# Tuning a minibinder against a pyridoxamine 5'-phosphate oxidase domain protein

The target is a pyridoxamine 5'-phosphate oxidase N-terminal domain-containing protein from Chloroflexota.

Target sequence: MAEMTREEVDVYLDSHGGYAVLSTIGKDGYPHAVPLGFFRSGDEVVLPVRGQRKVNIGRNPKVAVTVESGRTMKELKGVVIRGDATLVEDPAAVLELVREGARRRGTPEDQLPTTTRTGMAYVRVRPRKIASWDNTKA

Starting minibinder sequence: GDTPEEIQAKLKQVVLDLLAGEAPGPEELVRVAEAYGSPELLEAVRIAIEAKQNDTDNDESDRAKMVLYLWLRAN

Structure prediction before any mutation:
Amino acid sequence: MAEMTREEVDVYLDSHGGYAVLSTIGKDGYPHAVPLGFFRSGDEVVLPVRGQRKVNIGRNPKVAVTVESGRTMKELKGVVIRGDATLVEDPAAVLELVREGARRRGTPEDQLPTTTRTGMAYVRVRPRKIASWDNTKA
Amino acid sequence: GDTPEEIQAKLKQVVLDLLAGEAPGPEELVRVAEAYGSPELLEAVRIAIEAKQNDTDNDESDRAKMVLYLWLRAN
Repeated sequence: MAEMTREEVDVYLDSHGGYAVLSTIGKDGYPHAVPLGFFRSGDEVVLPVRGQRKVNIGRNPKVAVTVESGRTMKELKGVVIRGDATLVEDPAAVLELVREGARRRGTPEDQLPTTTRTGMAYVRVRPRKIASWDNTKA
Repeated sequence: GDTPEEIQAKLKQVVLDLLAGEAPGPEELVRVAEAYGSPELLEAVRIAIEAKQNDTDNDESDRAKMVLYLWLRAN
């Protein structure tokens, strides 16, 4: 199973369709894993958080983000990012992330959101280690 | 009328918007899921919307998100 280069990881994350599984560490040391949307921003991935994921990250910023695809063995691709999460709660910063995510999904500039729902939060995940696989490579 | 491909694209966008946390216009998302989705998909969509509106985070909303993820994987 061939690995991806970092450039290939970035292309894959940008073209995946924008859903991932976010794994966080609970107070009892056991992982909590829930699917969420994501987008790439520079060298980081950005995901919305609330509830238990937000509490877990406030206590322990170590997370994993799994992005995978493929319906057959020959089409399997994926990335697991192990990294550190930084919580973003400031309303202006949140709005900029909402707009960036919409832009990445193809929303025209004049249709980007100008407001956000109260209490929205995101995390930025800075990668420490990236594992990847791409079965479409020769 | 929409083609099957256009219907599927609309459903996929509904699910992605819910997971992305950027789901403005929840009545439109419900209308698309009602018109074109299965009862199981519609239920997951309604639970996810309600959880976002009420800022709830519980087993029911986690299960709804898992159904949405699995639907994306299968479609």

All structures and binding effects described here come from computation rather than experiment.

## Round 1: Lys65→Leu

Lys65, on the binder's fourth helix, lies against the target's Val34 and Pro35, with its positive charge close to target Arg53. With leucine here, the design is predicted to bind better and becomes the baseline. Leu65 keeps the Pro35 contact, and binder Arg73 now also touches target Tyr19. The likely gain comes from removing charge repulsion while keeping a hydrocarbon side chain on a nonpolar surface.

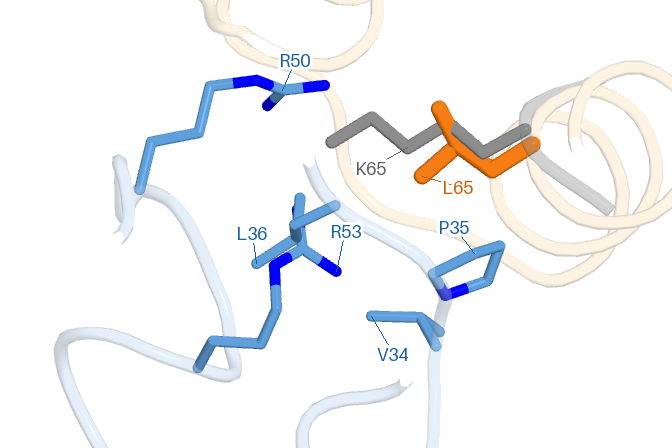
Lys65→Leu, with the old side chain in gray, the new one in orange, and target residues including Val34, Pro35 and Arg53 in blue. Each close-up shows one of several predicted models, with close polar atoms joined by dashes; the description keeps to bonds found in a majority of the models.

## Round 2: Gln53→Glu

The binder's Gln53, on helix 3, has no consistent contact with the target. Glutamate is computed to be about neutral, so the baseline stands. The new side chain finds no partner either, which presumably leaves its charge with little influence.

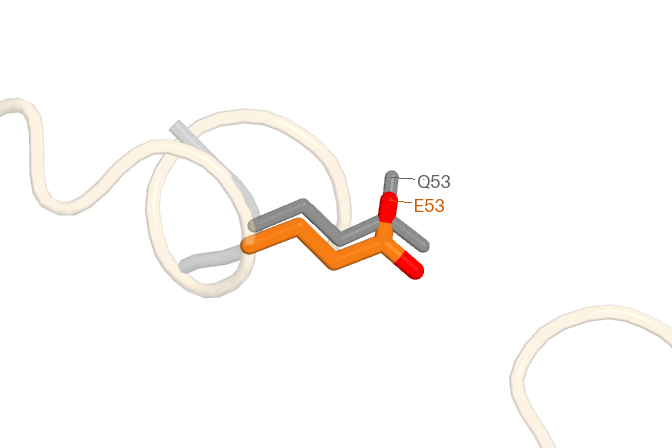
Gln53→Glu, with no target residue near enough to be drawn.

## Round 3: Asp62→Asn and Leu72→Asn

Both substitutions fall on helix 4. Asp62 forms a salt bridge with target Arg53, hydrogen-bonds to His32 and touches Val34, while Leu72 rests on target Tyr19. The pair is computed to be strongly unfavorable and is dropped.

No reliable bound arrangement emerges, so there are no new contacts to inspect. Neutralizing the aspartate would remove a charge pair, and replacing the leucine would put a polar amide against an aromatic ring. Either or both could be responsible.

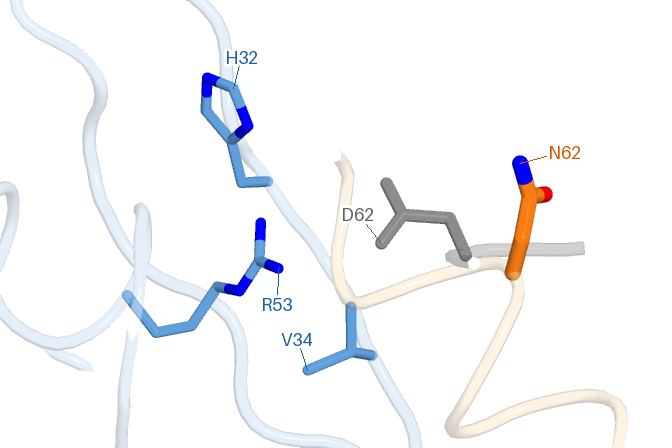
Asp62→Asn beside target His32, Val34 and Arg53.

## Round 4: Ala51→Leu and Asp57→Thr

Ala51, on helix 3, only grazes target Arg50. Asp57, in the following loop, sits against target Gly51 and Gln52, hydrogen-bonds to the Gln52 backbone and pairs with Arg53. This variant is predicted to bind worse and is set aside.

Leu51 remains marginal, and Thr57 makes neither the hydrogen bond nor the salt bridge. Nearby, the backbone hydrogen bond to target Arg50 passes from binder Thr56 to Lys52. Losing the carboxylate beside a basic surface is the likeliest cause, though the two substitutions cannot be separated.

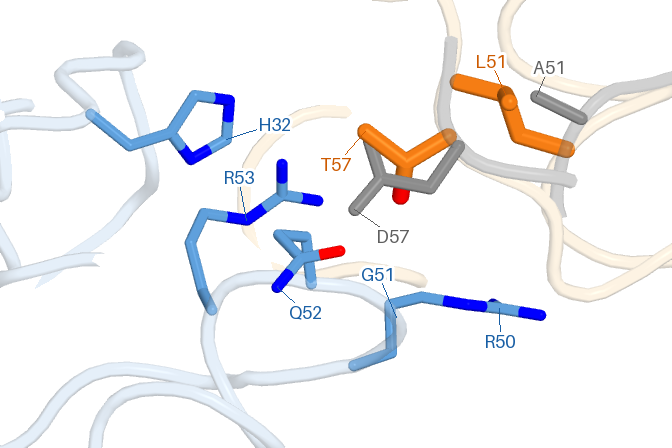
Asp57→Thr and Ala51→Leu near target Arg50, Gly51, Gln52 and Arg53.

## Round 5: Glu22→Asp and Ala74→Gly

From the loop after helix 1, Glu22 reaches three target residues, touching Val98, pairing with Arg105 and hydrogen-bonding to Tyr122. Ala74, at the end of helix 4, bonds through its backbone to target Arg71. Predicted binding hardly moves, and neither substitution is kept.

The shorter Asp22 retains only the salt bridge, and Gly74 preserves the backbone bond. This suggests that the contacts with Val98 and Tyr122 contribute little.

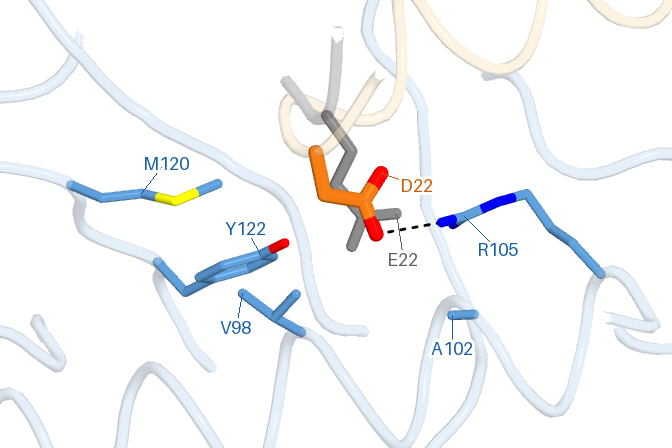
Glu22→Asp among target residues including Val98, Arg105 and Tyr122.

## Round 6: Leu19→Ile and Asp55→Glu

Leu19, on helix 1, meets a target strand, lying against Leu36 and sharing a main-chain hydrogen bond with Gly37. The binder's loop residue Asp55 pairs with target Arg50. Together the substitutions are computed to be unfavorable, leaving the baseline in place.

Ile19 keeps both contacts, while Glu55 pairs with target Arg117 instead. The contacts do not clearly explain the loss, although a β-branched residue in the helix or the switch of partner could contribute.

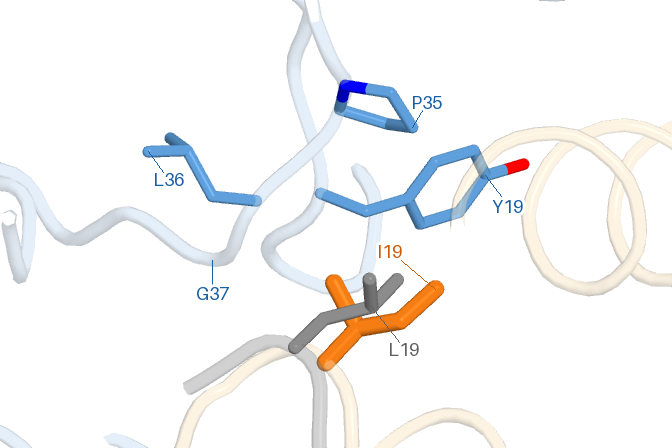
Leu19→Ile with target Tyr19, Pro35, Leu36 and Gly37.

## Round 7: Leu16→Val

In the baseline, Leu16 on helix 1 makes only light contact with target Gly17 and Tyr19. The valine design is predicted to bind worse and is discarded. Val16 brushes Gly17 and Arg105 on the target but no longer reaches Tyr19. Leucine's extra length may help cover that ring, and valine is also a poorer helix former.

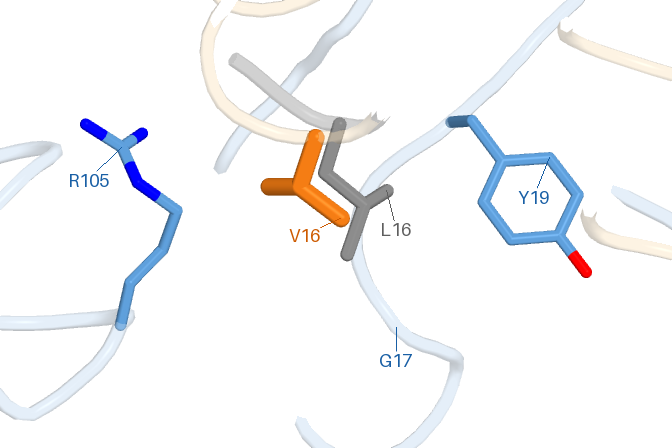
Leu16→Val near target Gly17, Tyr19 and Arg105.

## Round 8: Leu72→Met

Binder Leu72 leans on target Tyr19 from helix 4. Methionine is predicted to bind about as well, so leucine stays. Met72 touches the same ring, and a flexible nonpolar side chain of similar bulk can probably do the same job.

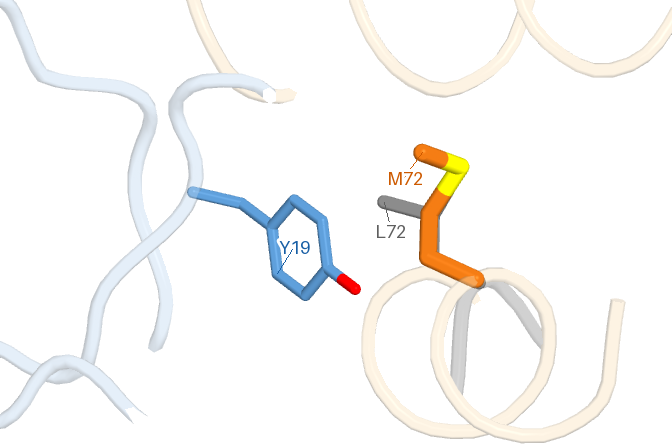
Leu72→Met beside target Tyr19.

## Round 9: Gly21→Tyr and Tyr69→Leu

The binder's loop residue Gly21 skims target Pro48, Arg117 and Met120. Tyr69, on helix 4, covers target Tyr19, Val21 and Pro35 and hydrogen-bonds to Glu68. The resulting design is predicted to bind far worse and goes no further.

The binder can no longer be placed on the target with confidence. Leucine lacks both the broad ring and the hydroxyl of Tyr69, while a tyrosine at position 21 could crowd the interface or distort the loop. How the damage divides between them is unknown.

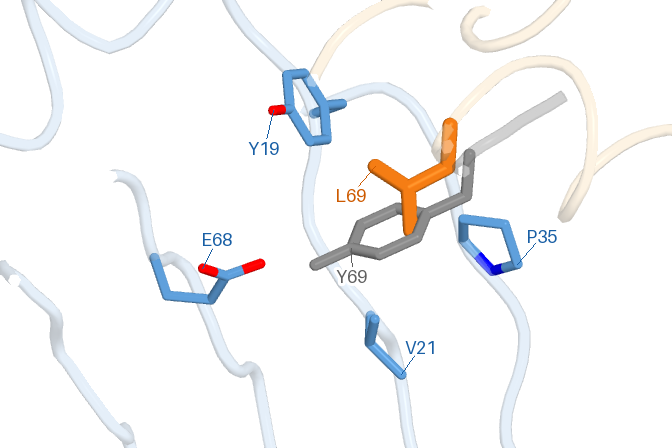
Tyr69→Leu with target Tyr19, Val21, Pro35 and Glu68.

## Round 10: Leu72→Val

The binder's Leu72 has target Tyr19 as its one partner. Valine is computed to be unfavorable and is not adopted. Val72 still touches the ring, but neighboring binder Arg73 loses its contact with it. Since methionine is tolerated, the position seems to need reach as well as nonpolar character, and β-branching may also sit poorly in this helix.

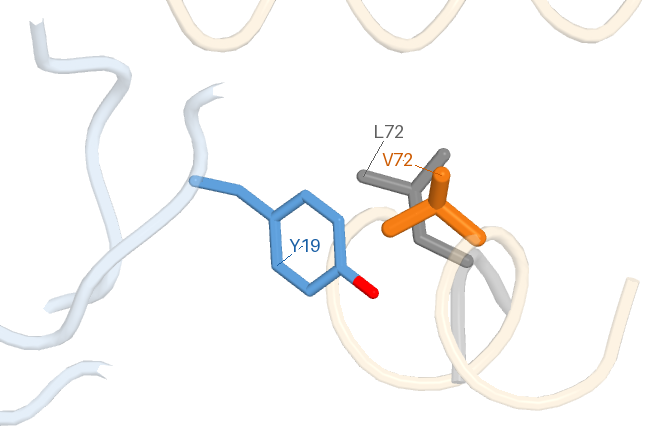
Leu72→Val against target Tyr19.

## Round 11: Ala74→Ser

Binder Ala74 engages target Arg71 through a backbone hydrogen bond. Serine makes no appreciable difference to computed binding, and the baseline keeps alanine. The bond persists, and the added hydroxyl apparently finds nothing useful to do.

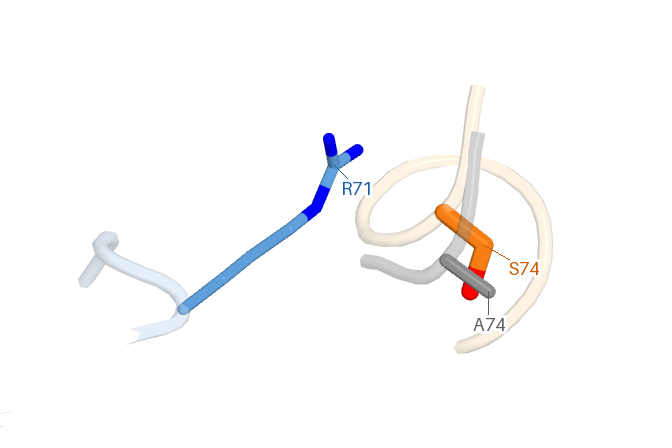
Ala74→Ser next to target Arg71.

## Round 12: Ala74→Lys

The same alanine, with its backbone bond to target Arg71, now becomes a long, positively charged residue. The substitution is computed to be essentially neutral and is not carried forward. Lys74 keeps the bond, although binder Arg73 slips off target Tyr19. With glycine, serine and lysine all tolerated, this position probably contributes through its main chain alone.

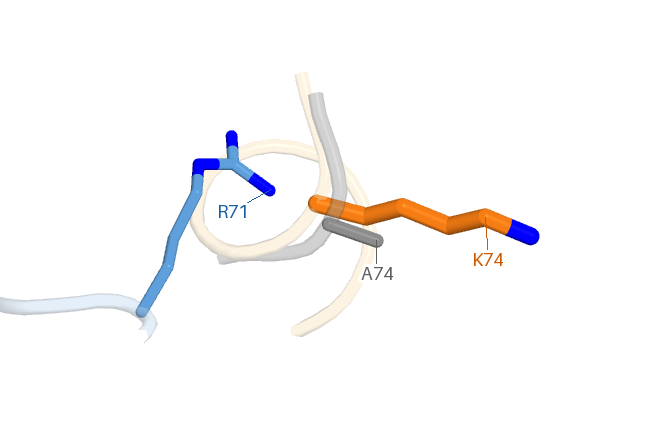
Ala74→Lys next to target Arg71.

## Round 13: Met66→Trp

Met66, on helix 4, touches only Pro35 of the target. Tryptophan is computed to be favorable and joins Leu65 in the baseline.

Trp66 spreads across target Val21, Ala33, Val34 and Pro35 and hydrogen-bonds to the backbone of Ala33. An indole seems well matched to these strands: its flat face can bury more nonpolar surface than methionine, and its NH can satisfy a backbone carbonyl.

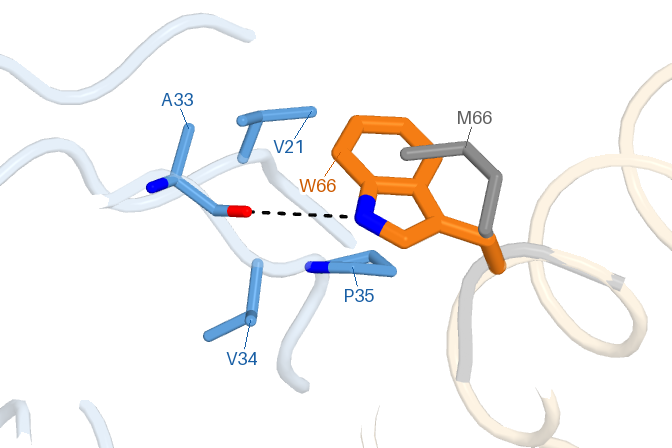
Met66→Trp with target Val21, Ala33, Val34 and Pro35.

## Round 14: Gly1→Ser

Gly1, at the binder's N-terminus, makes no lasting contact with the target. The serine variant is predicted to bind much like the baseline, which is retained. Ser1 has no steady partner either, as expected for a terminus away from the interface.

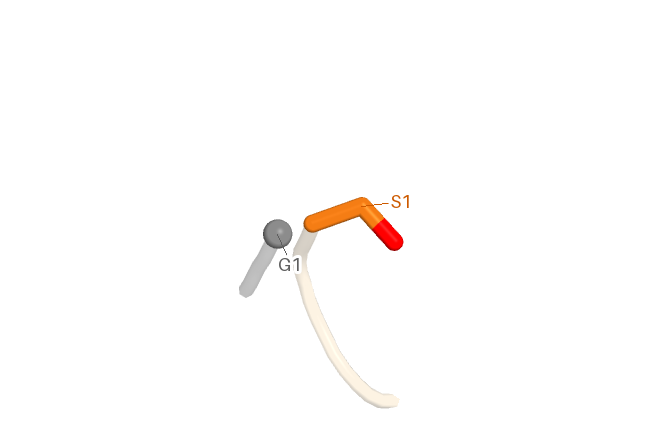
Gly1→Ser, with no target residue close enough to show.

## Round 15: Ala20→Met and Arg73→Tyr

Ala20, on helix 1, lightly touches target Gly37, Pro48, Arg105 and Tyr122. Arg73, on helix 4, lies along target Glu68 and Ser69, forming a salt bridge with Glu68 and a hydrogen bond to the Gly70 backbone. This combination is computed to be highly unfavorable and is rejected.

Met20 actually gains contacts, fitting against target Gly37, Phe38, Phe39, Pro48 and Tyr122. Tyr73 still bonds to Gly70 but gives up the salt bridge, and binder Asp55 loses its own to target Arg50. The lost charge pairs may outweigh the added packing, or the larger Met20 may shift the binder. Neither substitution is tested alone.

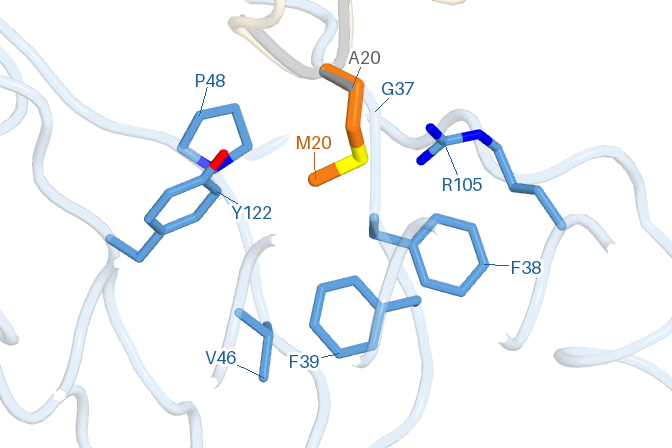
Ala20→Met among target residues including Gly37, Phe38, Phe39, Pro48 and Tyr122.

## Round 16: Glu22→Gln and Trp66→Arg

In the current baseline, Glu22 just hydrogen-bonds to target Tyr122, while Trp66 covers target Val21 and Ala33 through Pro35. With both replaced, the design is predicted to bind worse, so the baseline holds.

Gln22 bonds to target Arg105, which also gains a salt bridge from binder Asp17. Arg66 keeps only Pro35 and loses the hydrogen bond to Ala33. Given the effect of tryptophan alone in round 13, its removal probably explains much of the decline.

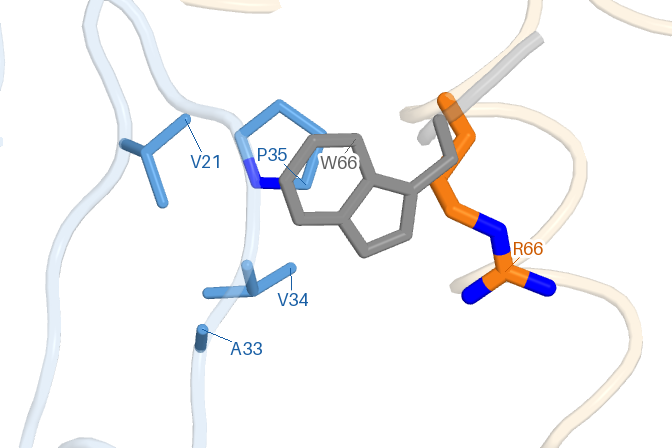
Trp66→Arg with target Val21, Ala33, Val34 and Pro35.

## Round 17: Ala23→Val and Lys52→Ile

Ala23 is a binder loop residue with no regular target contact, and Lys52, on helix 3, lies against target Arg117. The double substitution is predicted to bind better, and both changes enter the baseline.

Val23 still has no steady partner, whereas Ile52 contacts both Arg50 and Arg117 of the target. The adjoining binder loop adjusts: Asp55 trades target Arg50 for a salt bridge with Lys54 and a hydrogen bond to the Gly51 backbone, and binder Asp57 bonds to the backbone of target Arg53. Removing a positive charge near two arginines is a plausible explanation, but an indirect contribution from Val23 cannot be excluded.

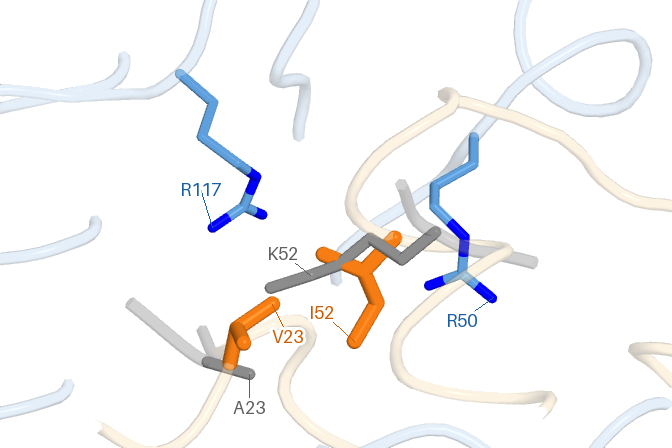
Lys52→Ile and Ala23→Val, shown with target Arg50 and Arg117.

## Round 18: Asp55→Phe and Asp57→Val

These two binder aspartates pair with target Lys54 and Arg53, respectively, and each hydrogen-bonds to the target's backbone. Making both hydrophobic is computed to be unfavorable, and the aspartates stay.

Phe55 settles on target Arg117 and Gly119, and Val57 on target Arg50, Gly51 and Arg53, but the polar interactions are gone. Binder Ile52 also loses both arginine contacts, and binder Gly21 its backbone bond to Arg117. Nonpolar packing seems a poor replacement for complementary charge on this basic patch.

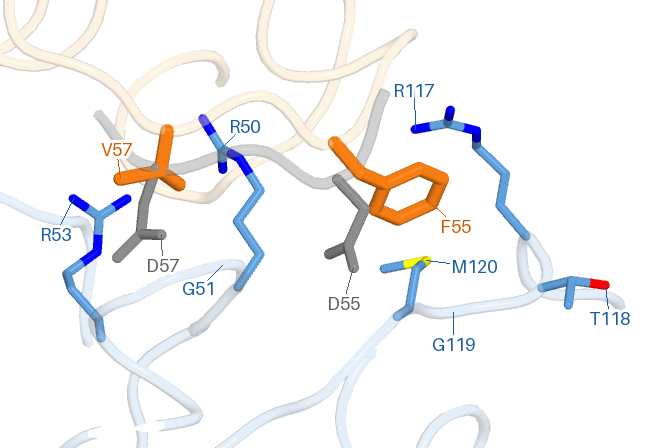
Asp57→Val and Asp55→Phe with target residues including Arg50, Gly51, Arg53, Arg117 and Gly119.

## Round 19: Gln13→Arg

Gln13, on helix 1, has only glancing contact with target Arg105. Arginine leaves predicted binding about the same and is not kept. Arg13 brings a like charge near Arg105 at little apparent cost, perhaps because both side chains can relax into solvent.

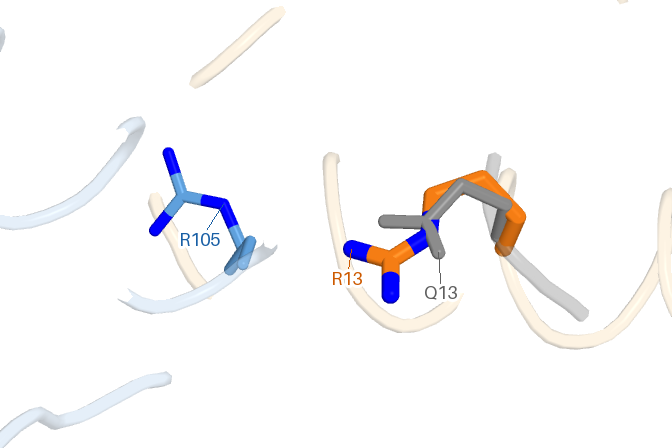
Gln13→Arg near target Arg105.

## The resulting design

The best design is the baseline from round 17, carrying Ala23→Val, Lys52→Ile, Lys65→Leu and Met66→Trp. It is predicted to bind far better than the starting design, and its interface is modelled with confidence.

Final sequence: GDTPEEIQAKLKQVVLDLLAGEVPGPEELVRVAEAYGSPELLEAVRIAIEAIQNDTDNDESDRALWVLYLWLRAN

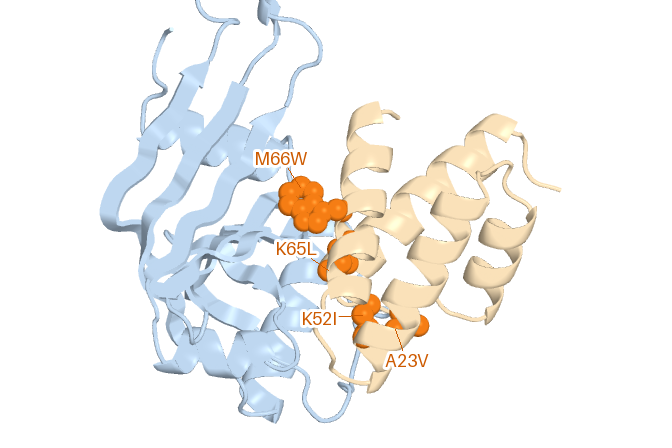
The whole final complex, with the target in pale blue, the binder in pale orange and the side chains that differ from the start as orange spheres.

## What this target wants from a binder

The predictions favor a nonpolar face over the target's Tyr19, Val21 and Ala33 through Leu36. Binder helix 4 supplies most of it, with leucine at 65, tryptophan at 66, tyrosine at 69, and leucine or methionine at 72. Leu16 and Leu19 complete the face from helix 1. At its edge, binder Tyr69 and Arg73 both engage target Glu68.

Opposite the target's basic Arg50, Arg53, Lys54 and Arg117, the predictions favor aspartates at binder positions 55, 57 and 62, with an uncharged isoleucine at 52. The evidence is cleanest for binder positions 16, 65, 66 and 72, which are changed singly. The other preferences are inferred from paired substitutions.

The computed results argue against a positive side chain beside target Arg53, against valine at binder positions 16 or 72, and against giving up the aromatics of helix 4 or exchanging salt bridges for extra packing. Binder positions 1, 13, 53 and 74 appear indifferent to the substitutions tried, and position 22 accepts either acidic residue.